Designing a minibinder for a SelB winged-helix domain

A tryptophan on a helix, flanked by small alanines and charged side chains, marks the site studied here. The target is a protein from an unclassified Mycobacterium that contains the fourth winged-helix domain of elongation factor SelB. Nothing was measured in a lab: every structure and every outcome is a computed prediction.

Target sequence: MPQRLERHARRDVVLARPLPARVDKAVRAIEEWLAAEPFRAPEAAELADLKLGPRELAAAVRAGRLARIADGVVLGPDAFDRAADVLAKLPQPFTVSEARRALGTTRRVAVPLLERLDDRRVTRRAGDGTRTMV

Starting binder, 86 residues: MRREEERRREFLSELRLLLRFLMRRARRRFGEEGAREFAERFRSRIRAALRRARKGHPHHSSLLRAVVRAYLEAIREFQEELRRRQ

Modelled complex:
């Protein structure tokens, strides 16, 4: 009776961690925005308007609702996969500026996103700073 | 009856947060004066979008998604209008 529930419960706990109602609502606003604009991260003032400080953002990241790209930069949890899809369509190799334009975002988001993709071996950076999909 | 009021209150709370977020982005794009003009037009689009979405999808996320789409459409239209004034 409880034998198989433990395994399913562990899977559910890893994927779904409830947020406080106030934080959940604020994160939903961000989620709906990012669904339309996946790489246009909220700005600090926008996060402040939503009362999402470091503690609240950390909780959202732990719950799998957001992904931290850099200090003060959050995107959706699917951002890395989405970025890989966009960058794979560029002529290889590509520059940071070309990636930024293709992603429709700013250097504040594009630079750390590319560094995370390098770390994950999705992209490889050459000595001249250009990148190629792996 | 009381559950319906609670659901409505929760949705309005979520909507308020989303609108605050969207309007700050509009202020950055158009400035304070431009954002006030934009907001007047956007309100009409919000009401229309919510009427349409409510008929098919009562979930809050579907309604909020409709608002974001209306915002992006209104942004494009307002940008085009401002361009024509120059």
């Amino acid at each position: 009776m409880p034998q198989r529930l433990e395994r399913h419960a562990r899977r559910d706990v890893v994927l779904a961690r409830p947020l406080p109602a106030r934080v959940d609502k604020a994160v939903r606003a961000i989620e709906e925005w990012l669904a339309a604009e996946p790489f246009r991260a909220p700005e600090a003032a926008e996060l402040a308007d939503l009362k999402l400080g470091p503690r609240e953002l950390a909780a959202a990241v732990r719950a799998g609702r957001l992904a931290r790209i850099a200090d003060g930069v959050v995107l959706g949890p699917d951002a890395f996969d989405r970025a890989a899809d966009v960058l794979a369509k560029l002529p290889q190799p590509f520059t940071v500026s070309e990636a930024r334009r293709a992603l429709g975002t700013t250097r504040r988001v594009a630079v750390p996103l590319l560094e995370r993709l390098d770390d994950r071996r999705v992209t490889r950076r050459a000595g001249d700073g250009t990148r190629t999909m792996v | 009856m009381r559950r319906e009021e609670e659901r409505r209150r929760e949705f309005l709370s979520e909507l308020r947060l989303l609108l605050r977020f969207l309007m700050r982005r509009a202020r950055r794009r158009f400035g304070e004066e431009g954002a006030r003009e934009f907001a007047e037009r956007f309100r009409s689009r919000i009401r229309a979008a919510l009427r349409r979405a409510r008929k098919g999808h009562p979930h809050h996320s579907s309604l909020l998604r409709a608002v974001v789409r209306a915002y992006l459409e209104a942004i494009r239209e307002f940008q085009e209008e401002l361009r024509r004034r120059q």

The binder's first and third helices meet around that tryptophan, target W33. Each round makes swaps in the binder and compares the variant with the reference, the best design so far, which is initially the starting one.

Round 1. Is predicted binding better after S13E/L17V, or not?

Result: Not. It is predicted to be far worse. Binder S13 rests against target K25, and binder L17 against target K25, A26 and L50. Glutamate should suit a neighbouring lysine, while valine shortens a hydrophobic side chain. The variant cannot be placed reliably, so its contacts offer no explanation.

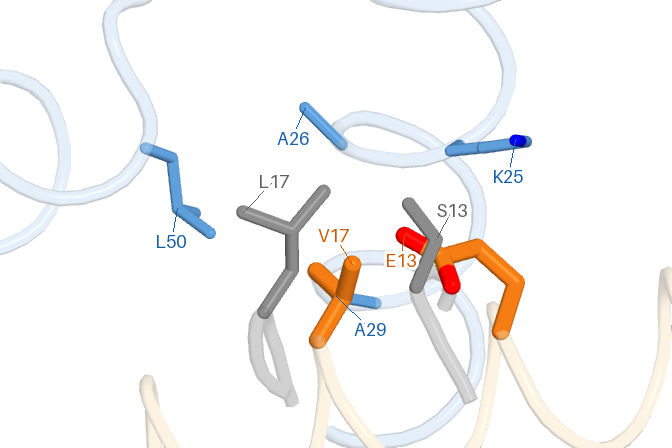
S13E/L17V near target K25, A26 and L50, with old side chains gray, new ones orange and target residues blue. Only one of the repeated predictions is pictured each time, with dashes for its possible hydrogen bonds; the description keeps to bonds found in a majority of the models.

Round 2. Suppose someone swaps in R20K/F21Y. Would that be an upgrade for predicted binding?

Result: No, a large predicted downgrade, with no dependable docking. Binder R20 hydrogen-bonds to the backbone of target D49, and binder F21 lies among target W33, P42, E46 and L50. Lysine has less reach, and tyrosine may push a hydroxyl into a largely nonpolar space.

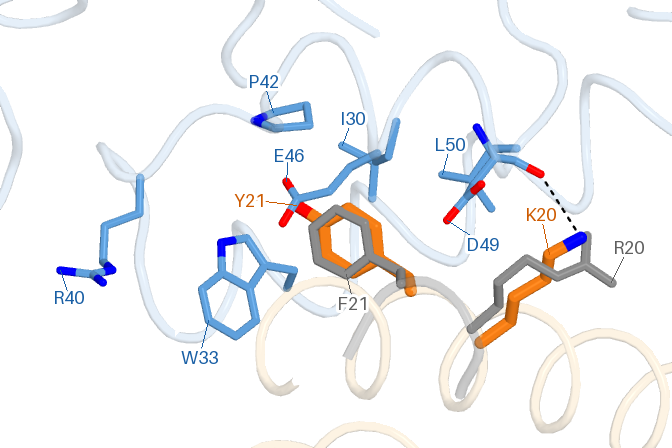
R20K/F21Y near target W33, P42, D49 and L50.

Round 3. Is binding predicted to be lost with R25W/R65D?

Result: Yes, predicted binding declines steeply. Binder R25 lies against target W33 and forms a salt bridge with target E46, while binder R65 pairs with target E32. Neither replacement can keep its bridge, and aspartate could repel the glutamate. No clear bound arrangement emerges.

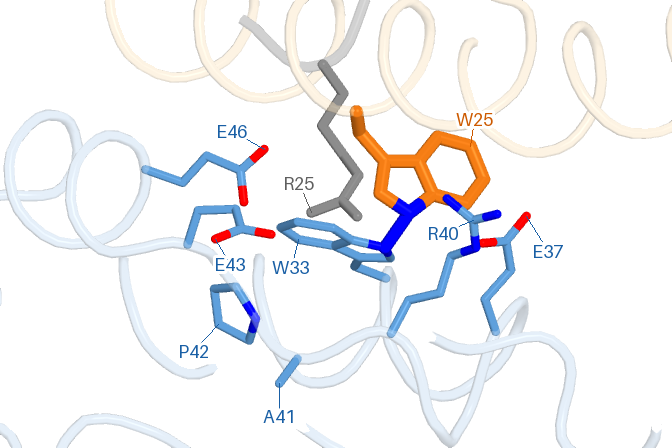
R25W beside target W33 and E46.

Round 4. Would S13E/R25K leave the binder binding any differently from the reference?

Result: Yes, it is predicted to bind more strongly, and both swaps enter the reference. Binder E13 still lies against target K25 and adds a salt bridge to it. The binder's own K25 keeps the arginine's contact with target W33 and bridge to target E46, although binder R28 slips away from target E43. The added charge pair is a plausible cause, but neither swap is tested alone.

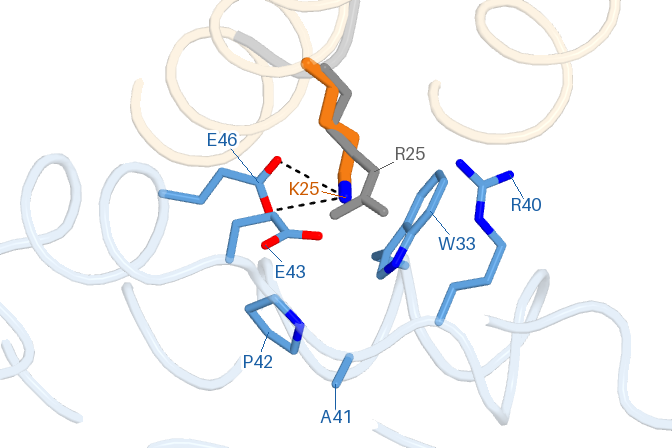
R25K beside target W33, E43 and E46.

Round 5. How would you characterise the predicted outcome of L18V/R65K?

Result: Severely impaired binding in the model, with no settled position on the target. Binder L18 covers target A29, and a valine may not reach so small a partner. Lysine keeps binder position 65 positive near target E32 but lacks arginine's broad hydrogen-bonding tip. Even conservative swaps can be costly together.

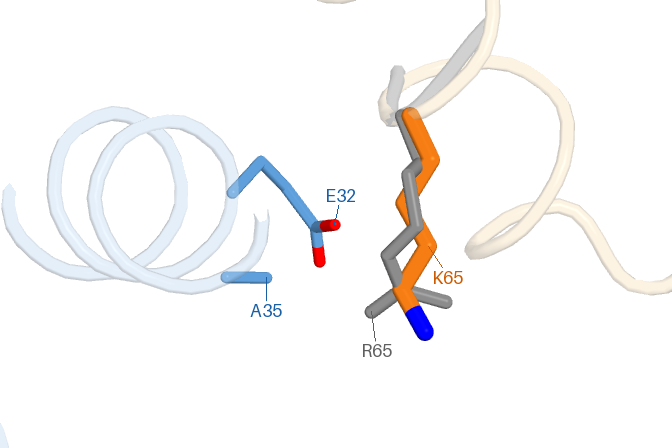
R65K near target E32 and A35, overlaid on the earlier design's pose.

Round 6. Should I expect L18I/F21S to boost binding?

Result: No, expect a large decline, with the docking left uncertain. Serine removes the binder ring that spans target W33, P42 and L50, probably leaving a cavity. Isoleucine stays hydrophobic over target A29, but its different branching could also matter.

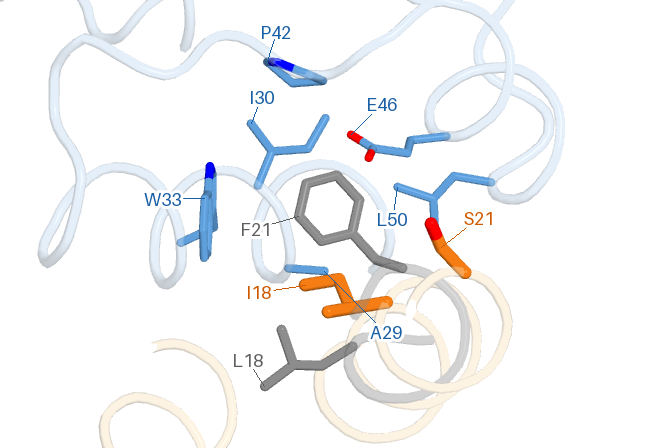
L18I/F21S near target A29, W33, P42 and L50, overlaid on the earlier design's pose.

Round 7. Is predicted binding better after K25S/V68I, or not?

Result: Not. It is predicted to be much worse. Binder S25 only grazes target E46, giving up the lysine's salt bridge and its contact with target W33. Binder I68, on the third helix, meets target E32 and W33 just as valine does. New packing by binder E14 on target R28, and by binder R28 on target E43, does not compensate. Losing the long, positive side chain looks the likelier cause.

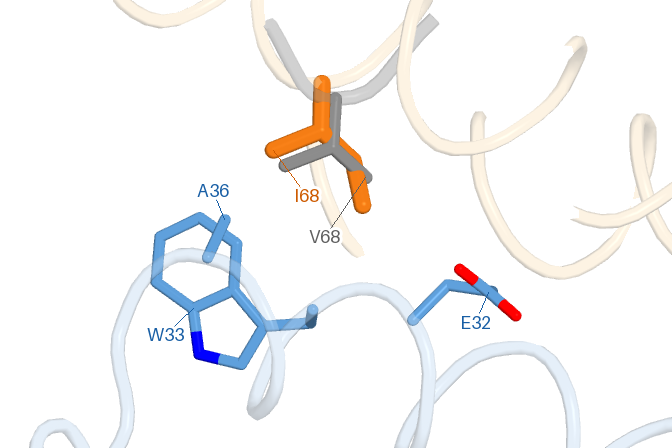
V68I beside target E32, W33 and A36.

Round 8. Suppose someone swaps in E10K/E13T. Would that be an upgrade for predicted binding?

Result: No, a steep predicted downgrade, and the complex is poorly defined. Both binder glutamates sit against target K25. Threonine cannot keep the salt bridge from binder position 13, and the new lysine brings a like charge close, so the pair probably spoils the local charge match.

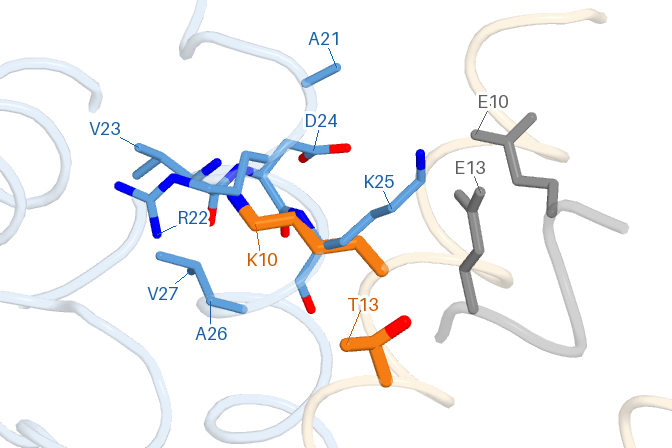
E10K/E13T around target K25, overlaid on the earlier design's pose.

Round 9. Is binding predicted to be lost with L17K/L22E?

Result: Yes, predicted binding falls sharply, with no trustworthy placement. Binder L17 touches target K25 and L50, and binder L22 touches target W33. Both swaps put charges where leucines shield nonpolar surface, and burying an unpaired charge is usually expensive.

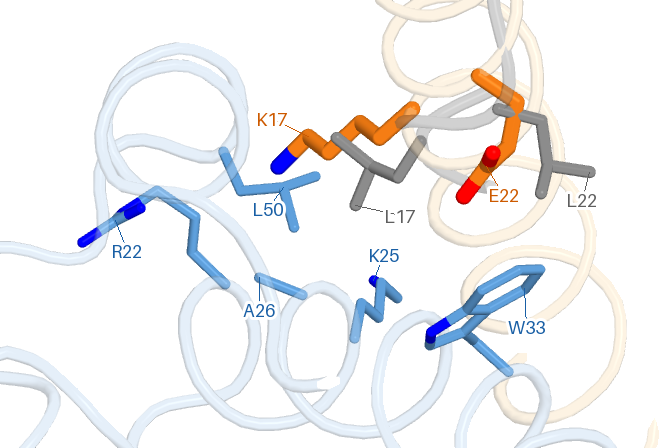
L17K/L22E near target K25, W33 and L50, overlaid on the earlier design's pose.

Round 10. Would F21L/K25Y leave the binder binding any differently from the reference?

Result: Yes, it is predicted to bind far more weakly, in no definite orientation. Leucine offers target W33 and P42 less flat surface than binder F21 does, and tyrosine cannot keep binder K25's salt bridge to target E46. Either loss could be responsible.

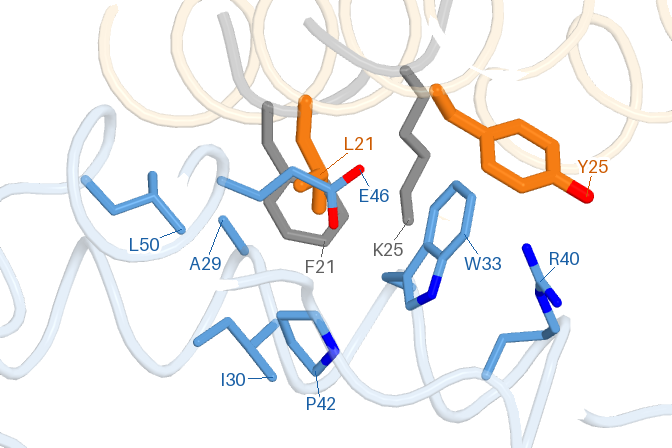
F21L/K25Y near target W33, P42 and E46.

Round 11. How would you characterise the predicted outcome of E10D/R28E?

Result: Heavily impaired binding in the model, without a credible complex. Binder E10 rests on target K25 and binder R28 merely brushes target E43, contacts too modest to explain so large a drop. Reversing a charge near acidic target E43 and E46 may cause repulsion at a distance.

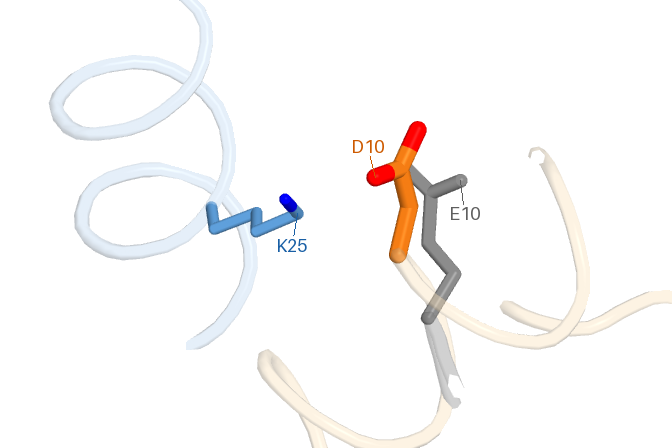
E10D near target K25, overlaid on the earlier design's pose.

Round 12. Should I expect E14Y/R24A to boost binding?

Result: No, expect a severe decline, with the fit unresolved. Binder E14 touches target K25 and pairs with target R28. Binder R24 lies along target A45 and E46 and pairs with target D49. Neutral replacements can make neither salt bridge, though the share of each swap is unknown.

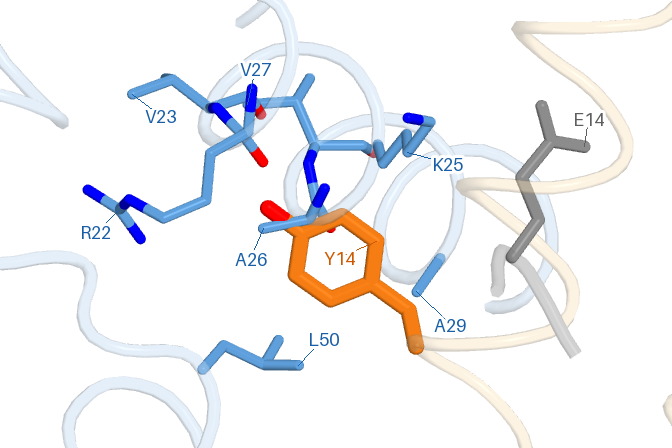
E14Y near target K25, A26 and A29, overlaid on the earlier design's pose.

Round 13. Is predicted binding better after R20Y/R28W, or not?

Result: Not. It is predicted to be far worse. Binder Y20 still leans on target D49 but drops the arginine's backbone hydrogen bond. Binder W28 finds no lasting partner, where arginine brushes target E43. Trading two positive charges for bulky rings probably suits this acidic stretch poorly.

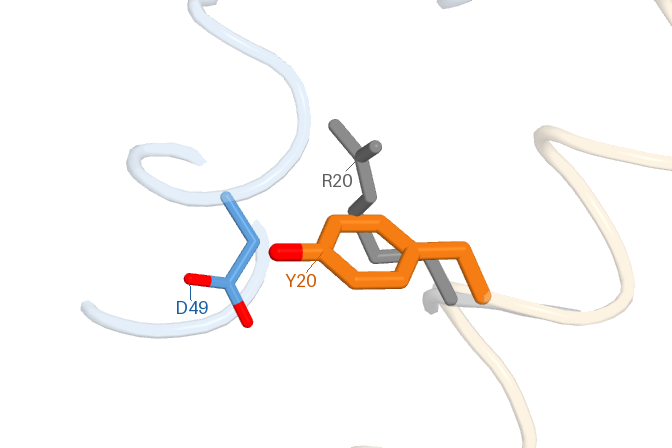
R20Y beside target D49.

Round 14. Suppose someone swaps in R24H/V68N. Would that be an upgrade for predicted binding?

Result: No, a major predicted downgrade, with no convincing docking. Mostly neutral histidine is unlikely to keep binder R24's bridge to target D49. Asparagine puts a polar amide where binder V68 packs against target E32 and W33. The two effects cannot be separated.

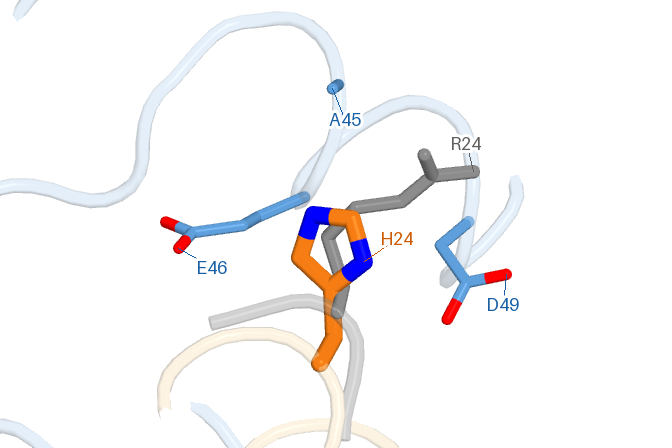
R24H near target A45, E46 and D49.

Round 15. Is binding predicted to be lost with L17V/R24S?

Result: No, predicted binding improves, and both swaps join the reference. Binder V17 keeps target K25 and trades target L50 for A26. Binder S24 leaves target A45, stays against target E46 and replaces the salt bridge to target D49 with a hydrogen bond. Binder R27 now bridges to target D49, and binder R28 to target E46. Binder F21 also reaches target I30, while binder R20 stops packing on target D49.

The smaller side chains may let the helix settle differently. Arginine at binder position 24 is evidently dispensable here, so the drops in rounds 12 and 14 may owe more to the accompanying swaps or to the missing hydroxyl. L17V also appears in round 1's decline, which suggests that its effect depends on context.

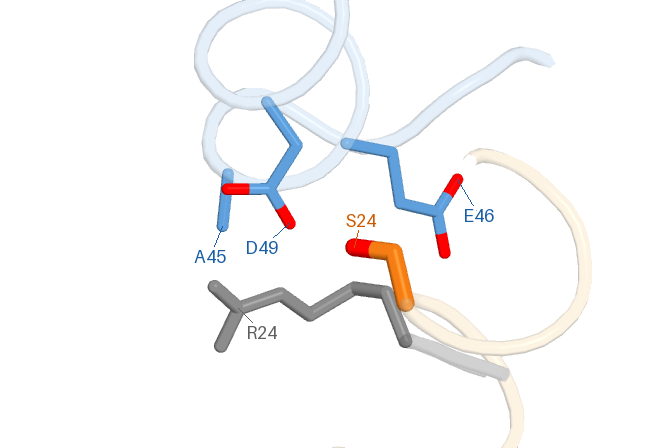
R24S near target A45, E46 and D49.

Round 16. Would F21L/A70S leave the binder binding any differently from the reference?

Result: Yes, it is predicted to bind much more weakly, with no reliable placement. Binder F21 now spans target A29, I30, W33, P42, E46 and L50, a space leucine may underfill. Binder A70 has no regular target contact, so suspicion falls on F21L, although serine could weaken the binder's third helix.

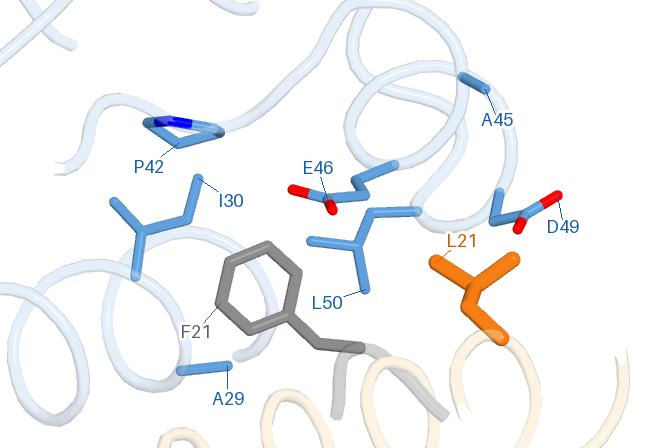
F21L near target A29, I30, P42 and L50, overlaid on the earlier design's pose.

The best design overall comes from round 15 and carries S13E/L17V/R24S/R25K. It is predicted to bind far better than the start, with a confidently modelled interface.

Final binder: MRREEERRREFLEELRVLLRFLMSKARRRFGEEGAREFAERFRSRIRAALRRARKGHPHHSSLLRAVVRAYLEAIREFQEELRRRQ

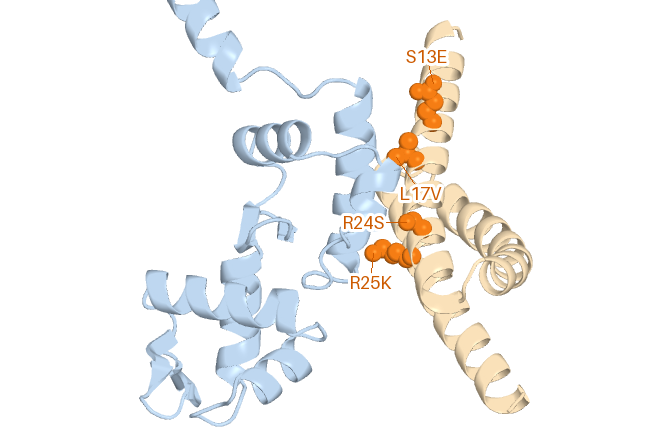
The whole final complex, with the target pale blue, the binder pale orange and side chains that differ from the start as orange spheres.

What does this target want from a binder? With the caution that every swap comes in a pair, the predictions favor a hydrophobic centre. Phenylalanine at binder position 21 fills the space between target W33, P42 and L50. Binder L22, V68, Y71 and L72 surround target W33, while binder V17 and L18 cover target A26 and A29.

Around that centre, the predictions favor matched charges. Binder E13 and E14 face the basic patch of target K25 and R28. Binder K25, R27 and R28 pair with acidic target E46 and D49, with small, polar binder S24 adding a hydrogen bond. They disfavor replacing binder F21, putting polar or charged groups against target W33, reversing the binder's interface charges, and exchanging its positive side chains for bulky rings.